The target is a DUF3060 domain-containing protein from Mycobacteriaceae, or possibly one domain of it.

Target sequence: MKWTTVGAALLCFAAGMAGGLAGGAPSAHAVPGDIHVYGVHETRTLDCNGGTLFINGVNNTVHAMGNCWAVTMQGSQNTVIAETIVNDVTVYGYDQTVYYHNGDPLLFDRGRELGMTNRLQRVAA

The binder is an antibody Fv, numbered sequentially along its heavy and light chains.

Starting sequences: VH: QVQLQESGPGLVKPSQTLSLTCSFSGFSLSTSGELVGWIRQPSGKGLEWLAHIYYNDKKFYNPSLKSRLTISKDTSKNQVSLKITSVTAADTAVYFCAHGDTERSAFAYWGQGTLVTVSS VL: DIQMTQSTSSLSASVGDRVTITCRASQSIILDLNWYQQKPGKAVKLLIYYTSLLHSGVPSRFSGSGSGTDYTLTISSLQQEDFATYFCQQSFSRLYTFGQGTKLEIK

This is the structural model for those sequences.
């Protein structure tokens, strides 16, 4: 099975666990108004309120209202459905999904260079 | 075949505005994902990132210098400009422009640099 | 602000040696780490991006590895043309920062 399961699972496991631990102490990334999601199989609705949404988990679904400055995702199988993303979207890992209705953000699919599949798309409201 | 060339004044007096132009070929800033950035290096010192601008006019600035920096592009001329206001001797450096993209997230091709000296 | 530290400012080696240069980030940068080579009077060259991916035209004796906060550049068999200063740079935060450089000198 070619699915990045073995290599990606190890990288995602290490990156997710290390990213989770480093994200858990995210002094350099923590600014007023930023939101961090560290769940497993959770569904959340939140208002970005002009801040950055950070997701580091597995199989979470986040409904992001308002204006998100940026969305940064680690882990795997997470989904964000955002009203507006202004500046950028950055996705690490695999099987991550970001849908947004408004904005012209820069899109950084860091899994693509490693053969991982992610979906970063503007969608109809 | 990507080439970049910096041009600037060589000598600038303190308190004036430093204006730099990057002229490039082999890519276009109308193409999705493309960017041009500015990096400087004082004599005998390391590299300091200043700013970069993307194809869609999104701009990022070094926070310690942000109030003095302005980056802009002229896509039809294949040029990117940087202005630094209120210069001091601390702004004396070699200034490089460089090409990058969102896929690599790295400065893949650099100009040769241009020396700017701030002196009264 | 993400600080990049290259703890060794200068390193001496001989042609044929295996050389390792290290770089540490002040927080996890999730493989968003690049390596550059600078020789006096020459344009800066990208060697490696995203921790381990070789840029076009870079010899296979160069390799990169790391995760989290700790990253390395390795030259498996040092050549005469490899004596230069090497910089790491993070691209995780979009507000890029460079390490201070490691000068590789002939022994």
């Amino acid at each position: 099975m070619k699915w990045t399961t073995v290599g990606a699972a190890l990288l995602c496991f290490a990156a997710g666990m290390a990213g989770g631990l480093a994200g858990g102490a995210p002094s350099a990334h923590a600014v007023p108004g930023d939101i961090h999601v560290y769940g497993v199989h959770e569904t959340r609705t939140l208002d970005c309120n002009g801040g950055t949404l950070f997701i580091n988990g597995v199989n979470n679904t986040v409904h992001a209202m308002g204006n998100c400055w940026a969305v940064t995702m680690q882990g795997s199988q997470n989904t964000v459905i955002a009203e507006t993303i202004v500046n950028d979207v950055t996705v690490y890992g695999y099987d991550q999904t970001v849908y947004y209705h408004n904005g012209d953000p820069l899109l950084f699919d860091r899994g693509r260079e490693l053969g991982m599949t992610n979906r970063l798309q503007r969608v109809a409201a | 075949q990507v080439q970049l060339q910096e041009s600037g004044p060589g000598l600038v007096k303190p308190s004036q505005t430093l204006s730099l132009t990057c002229s490039f070929s082999g890519f276009s800033l109308s193409t999705s994902g493309e960017l041009v950035g500015w990096i400087r290096q004082p004599s005998g010192k390391g590299l300091e990132w200043l700013a970069h601008i993307y194809y869609n006019d999104k701009k990022f600035y070094n926070p310690s210098l942000k109030s003095r920096l302005t980056i802009s592009k002229d896509t039809s001329k294949n040029q990117v400009s940087l202005k630094i206001t209120s210069v001091t001797a601390a702004d004396t450096a070699v200034y490089f422009c460089a090409h990058g993209d969102t896929e690599r997230s790295a400065f893949a091709y650099w100009g040769q640099g241009t020396l700017v000296t701030v002196s009264s | 602000d993400i600080q990049m530290t290259q703890s060794t400012s200068s390193l001496s080696a001989s042609v044929g040696d295996r050389v390792t240069i290290t770089c540490r980030a002040s927080q996890s940068i999730i493989l968003d780490l690049n390596w550059y080579q600078q020789k006096p009077g020459k344009a800066v060259k990208l060697l490696i991006y995203y921790t381990s991916l070789l840029h076009s035209g870079v010899p296979s004796r160069f390799s990169g590895s790391g995760s989290g906060t700790d990253y390395t550049l390795t030259i498996s068999s040092l050549q005469q043309e490899d004596f230069a200063t090497y910089f790491c740079q993070q691209s995780f935060s979009r507000l890029y920062t460079f390490g201070q450089g490691t000068k590789l000198e002939i022994k």

The site centres on target strands carrying Gln74, Tyr92, Leu106 and Phe108. Loops contribute Val86, Asn87 and Arg110, and a helix presents Arg112, Glu113 and Leu114. Every structure and binding outcome here comes from computation, not experiment. Each candidate is compared with the template, the best design so far.

Q: If you change heavy glutamate 103 to serine and light isoleucine 30 to leucine, what would you anticipate for binding?

A: A predicted improvement, and this becomes the template. Heavy Ser103 keeps the backbone hydrogen bond to target Arg110. It gives up a salt bridge with target Arg112 but removes a negative charge beside Glu113, plausibly a worthwhile trade. Light Leu30 touches target Gln74 and Tyr92, as isoleucine does. Neither substitution can claim sole credit.

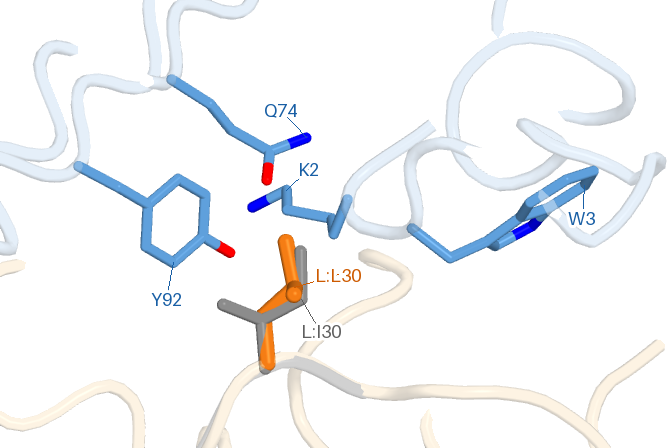
Light isoleucine 30 (gray) to leucine (orange), with the old binder laid onto the new pose and target residues including Gln74 and Tyr92 in blue. Only one of the repeated predictions is pictured each time, with dashes for its possible hydrogen bonds; a bond that most other predictions lack is treated as absent in the text.

Q: Would you rate heavy serine 103 to valine as positive, negative or null for affinity?

A: Positive, by prediction, so valine is carried forward. The backbone bond to target Arg110 persists, and the branched side chain now rests against target Glu113. Added contact without charge repulsion probably helps, although the pose shifts and heavy Lys58 leaves target Pro105.

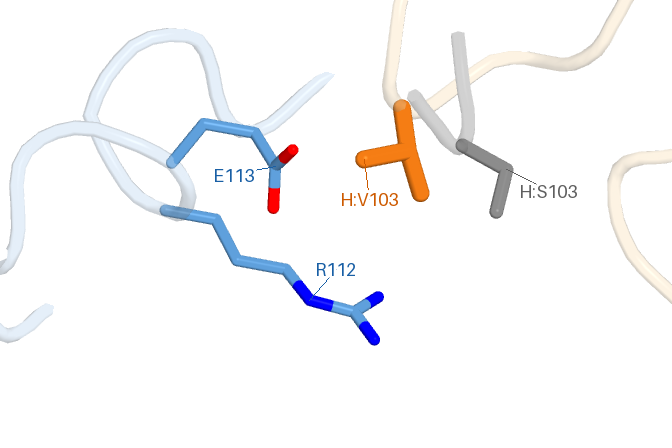
Heavy serine 103 to valine, with target Arg112 and Glu113.

Q: So if I introduce heavy valine 103 to glutamate and light aspartate 32 to glutamate, does binding go down?

A: Yes, predicted binding drops, and the template stays. Heavy Glu103 replaces packing against target Glu113 with a nearby like charge. Light Glu32 preserves the hydrogen bond to target Tyr92 and the salt bridge with Arg110 while adding packing, so the heavy substitution is the likelier cause.

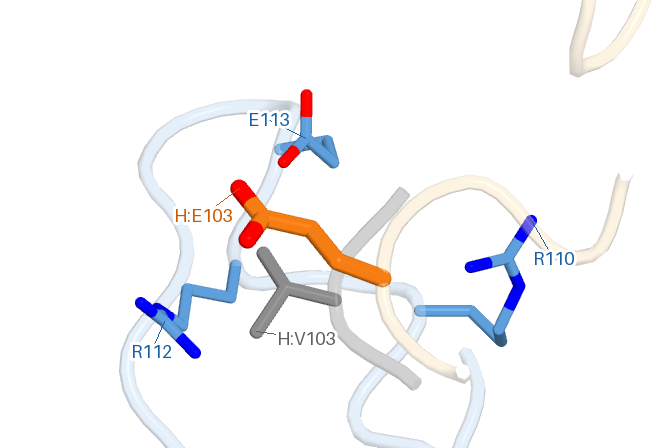
Heavy valine 103 to glutamate, with target Arg110, Arg112 and Glu113.

Q: Is light leucine 30 to arginine, with light tyrosine 49 to isoleucine, an improvement?

A: No, it is a large predicted step backward. In the template, light Leu30 lies against target Gln74 and Tyr92, and light framework residue Tyr49 hydrogen-bonds to target Glu113. The candidate cannot be placed reliably on the target, so its contacts offer no explanation.

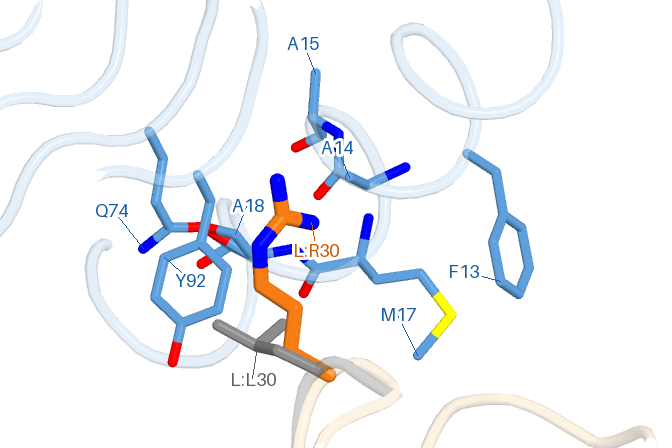
Light leucine 30 to arginine, laid onto the template's pose, with target residues including Gln74 and Tyr92.

Q: Does heavy valine 103 to glutamate, with light leucine 30 to phenylalanine, make a stronger or weaker binder?

A: Much weaker, as modelled. Heavy Glu103 regains its salt bridge with target Arg112 but again sits near Glu113. Light Phe30 meets the same target residues as leucine, in a shifted pose. Repulsion and the ring's bulk may both contribute, and neither substitution is kept.

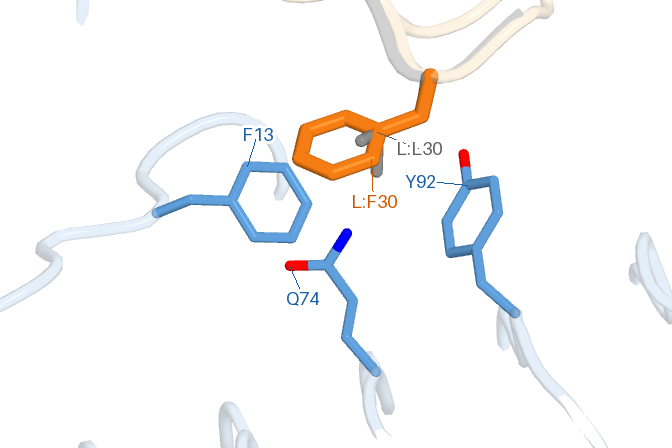
Light leucine 30 to phenylalanine, with the old binder laid onto the new pose beside target Phe13, Gln74 and Tyr92.

Q: Can you tell me whether heavy tyrosine 55 to asparagine and light tyrosine 50 to phenylalanine damage the interface?

A: Yes, binding is expected to suffer, so the template stands. Heavy Tyr55 grazes target Asp104, Pro105 and Leu106, whereas asparagine finds no lasting contact. Light Phe50 lacks the hydroxyl but still touches target Arg110 and Leu114. The pose shifts, and these small contact differences leave the cause unclear.

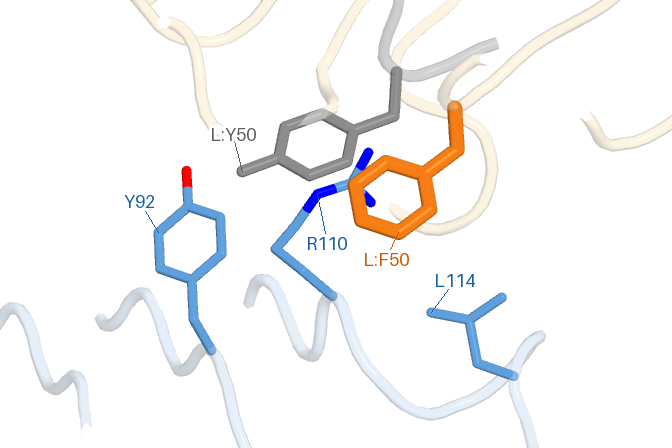
Light tyrosine 50 to phenylalanine, with target Tyr92, Arg110 and Leu114.

Q: What would you anticipate from heavy serine 105 to aspartate plus light tyrosine 50 to aspartate?

A: A predicted decline, and both are set aside. Light Asp50 gains a salt bridge with target Arg110 but sacrifices the ring's packing against Arg110 and Leu114, perhaps a poor exchange. Heavy Asp105, like serine, only brushes target Phe108 and Arg110. The pose moves, and light Arg94 loses its salt bridge with target Asp88.

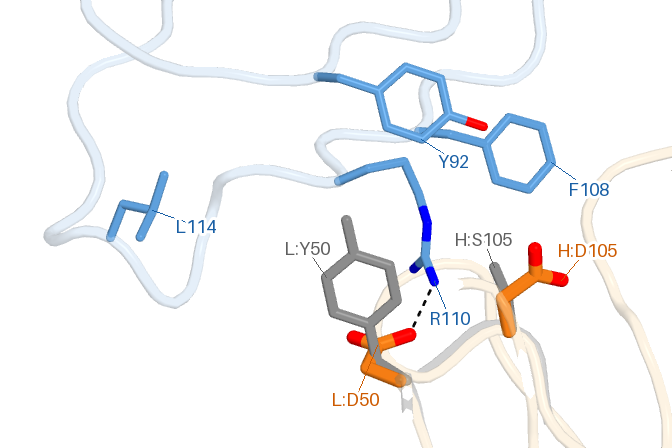
Light tyrosine 50 and heavy serine 105 to aspartate, with target Tyr92, Phe108, Arg110 and Leu114.

Q: Is heavy serine 105 to valine positive, negative or null for affinity?

A: Positive, as computed, giving a new template. Valine sits against target Phe108 and Arg110, which serine hardly reaches. Its methyl groups probably suit the aromatic ring and arginine's hydrocarbon stem. The pose shifts and light Arg94 again loses its bridge to target Asp88, suggesting that bridge is dispensable.

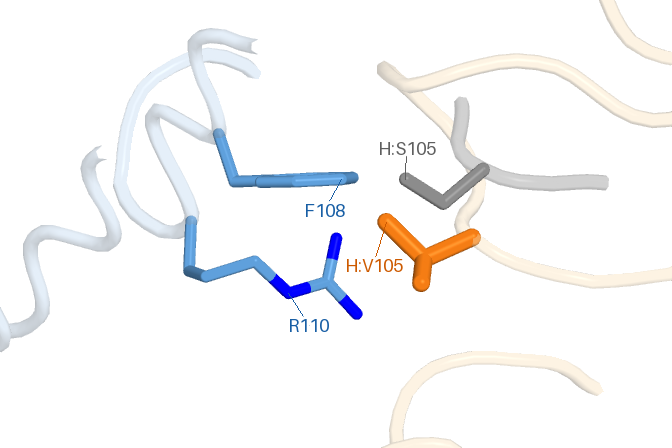
Heavy serine 105 to valine, with target Phe108 and Arg110.

Q: If I introduce heavy tyrosine 54 to glycine and light tyrosine 49 to arginine, does binding go down?

A: No, predicted binding goes up, and both enter the template. Light Arg49 replaces a hydrogen bond to target Glu113 with a salt bridge. Heavy Gly54 surrenders packing against target Leu106 and Phe108, but in the shifted pose heavy Leu35 and Asn56 reach Leu106. Heavy Val103 leaves target Glu113. The charge pairing, the resettling or both could explain the gain.

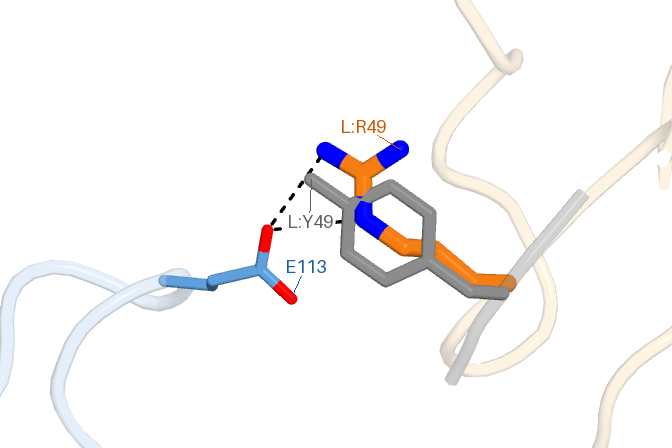
Light tyrosine 49 to arginine, with target Glu113.

Q: Does heavy lysine 58 to tyrosine, with light arginine 94 to serine, improve on the template?

A: No, it is predicted to be far worse. Heavy Lys58 hydrogen-bonds to the backbone of target Val86 and lies along Asn87 and Leu106, while light Arg94 touches target Phe108. Losing these contacts may matter, but the candidate has no trustworthy pose to confirm it.

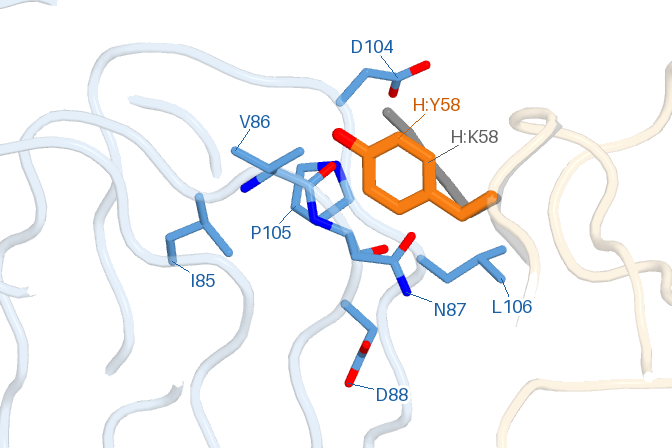
Heavy lysine 58 to tyrosine, laid onto the template's pose, with target residues including Val86, Asn87 and Leu106.

Q: Is a candidate with light leucine 30 to isoleucine and light phenylalanine 92 to tyrosine stronger or weaker?

A: Far weaker, by prediction, so neither is kept. Light Ile30 retains target Gln74 but loses target Tyr92. The new light tyrosine keeps phenylalanine's contacts and adds packing and a hydrogen bond with target Gln74. Heavy Leu35 loses target Leu106. The lost packing may outweigh the extra bond.

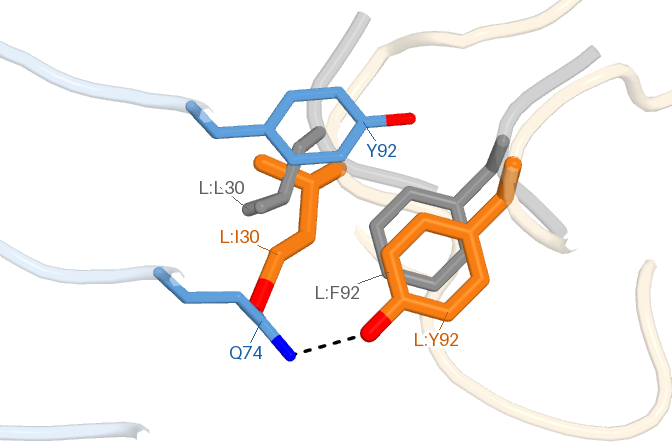
Light phenylalanine 92 to tyrosine and leucine 30 to isoleucine, with target Gln74 and Tyr92.

Q: Would heavy valine 105 to threonine and light leucine 30 to phenylalanine damage the interface?

A: Yes, modelled binding suffers greatly, and the template holds. Heavy Thr105 keeps valine's packing partners and adds a hydrogen bond to target Arg110. Light Phe30 loses target Tyr92. Both candidates carrying this phenylalanine fare badly, which casts suspicion on it, though it is never tested alone.

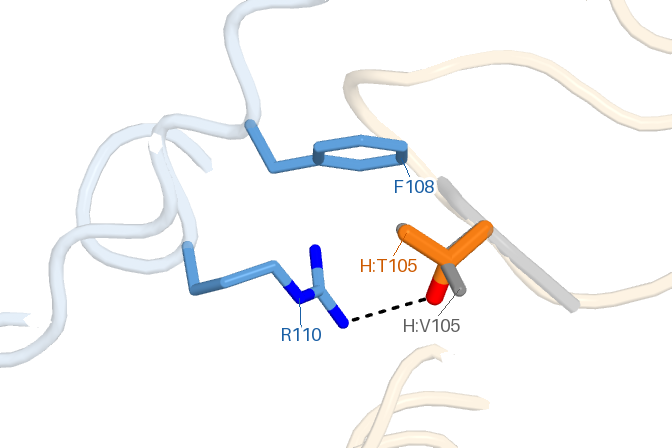
Heavy valine 105 to threonine, with target Phe108 and Arg110.

Q: What outcome would you expect from heavy lysine 59 to tyrosine and heavy valine 103 to asparagine?

A: A computed decline, leaving the template unchanged. Heavy Tyr59 makes a backbone hydrogen bond to target Asn87, which lysine only skims. Heavy Asn103 trades packing against target Arg112 for a hydrogen bond. Polar groups must shed water to pair, so the new bonds may not repay that cost.

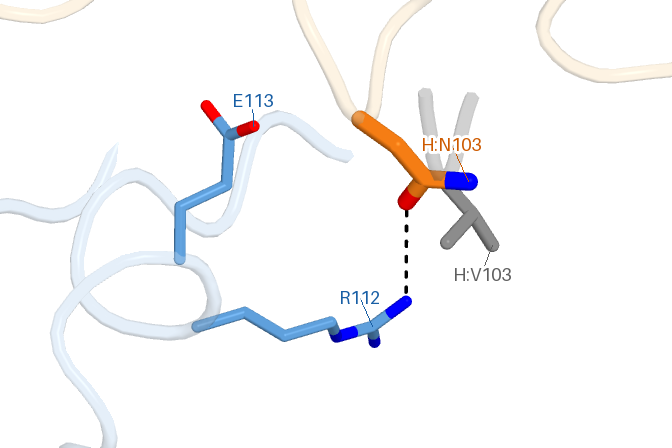
Heavy valine 103 to asparagine, with target Arg112 and Glu113.

Q: How would you rate heavy lysine 58 to histidine plus heavy phenylalanine 60 to leucine for affinity?

A: Negative, by prediction. Heavy His58 keeps lysine's contacts and adds target Asp104 and Pro105. Heavy Leu60, however, abandons target Asp88, Leu106 and Phe108 for Trp69. Light Arg94 also leaves target Phe108, and light Phe92 loses its backbone bond to target Tyr92. Thinner coverage of the hydrophobic patch is a plausible cause.

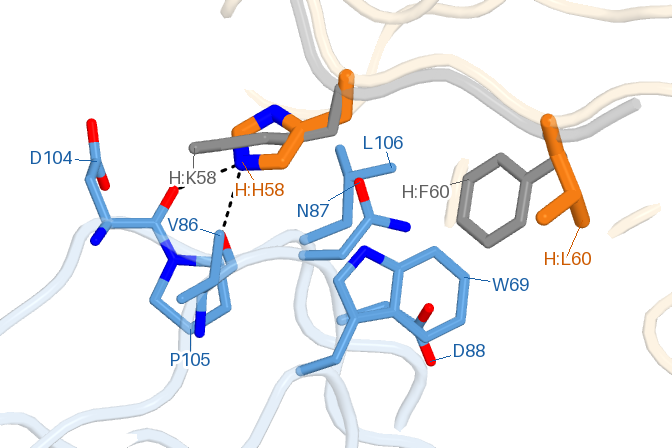
Heavy lysine 58 to histidine and phenylalanine 60 to leucine, with target residues including Trp69, Val86, Leu106 and Phe108.

The best design combines heavy Gly54, Val103 and Val105 with light Leu30 and Arg49. It is predicted to bind far better than the start, with a confidently modelled interface.

Final sequences: VH: QVQLQESGPGLVKPSQTLSLTCSFSGFSLSTSGELVGWIRQPSGKGLEWLAHIGYNDKKFYNPSLKSRLTISKDTSKNQVSLKITSVTAADTAVYFCAHGDTVRVAFAYWGQGTLVTVSS VL: DIQMTQSTSSLSASVGDRVTITCRASQSILLDLNWYQQKPGKAVKLLIRYTSLLHSGVPSRFSGSGSGTDYTLTISSLQQEDFATYFCQQSFSRLYTFGQGTKLEIK

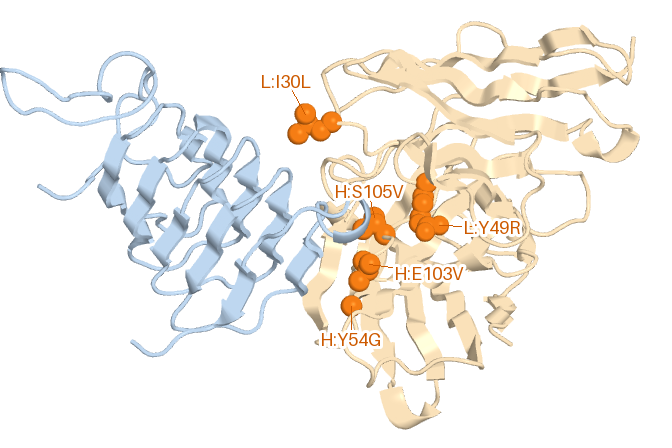
The whole final complex, with the target pale blue, the binder pale orange and side chains that differ from the start as orange spheres.

The predictions favor covering target Leu106 and Phe108 with hydrophobic side chains such as heavy Leu35 and Phe60, with heavy Lys58 reaching the backbone of target Val86. They prefer compact, nonpolar valines at heavy 103 and 105, the two substitutions supported in isolation. On the light chain, they favor Leu30 and Phe92 against target Tyr92, acidic Asp32 and aromatic Tyr50 at target Arg110, and a positive Arg49 facing target Glu113, a benefit seen only together with heavy Gly54.

They argue against an acid beside target Glu113 and, less certainly because the substitutions come in pairs, against bulky or charged residues at light 30 and against replacing the rings at light 50 or heavy 60. On this surface, an extra hydrogen bond seldom makes up for lost packing in predicted binding.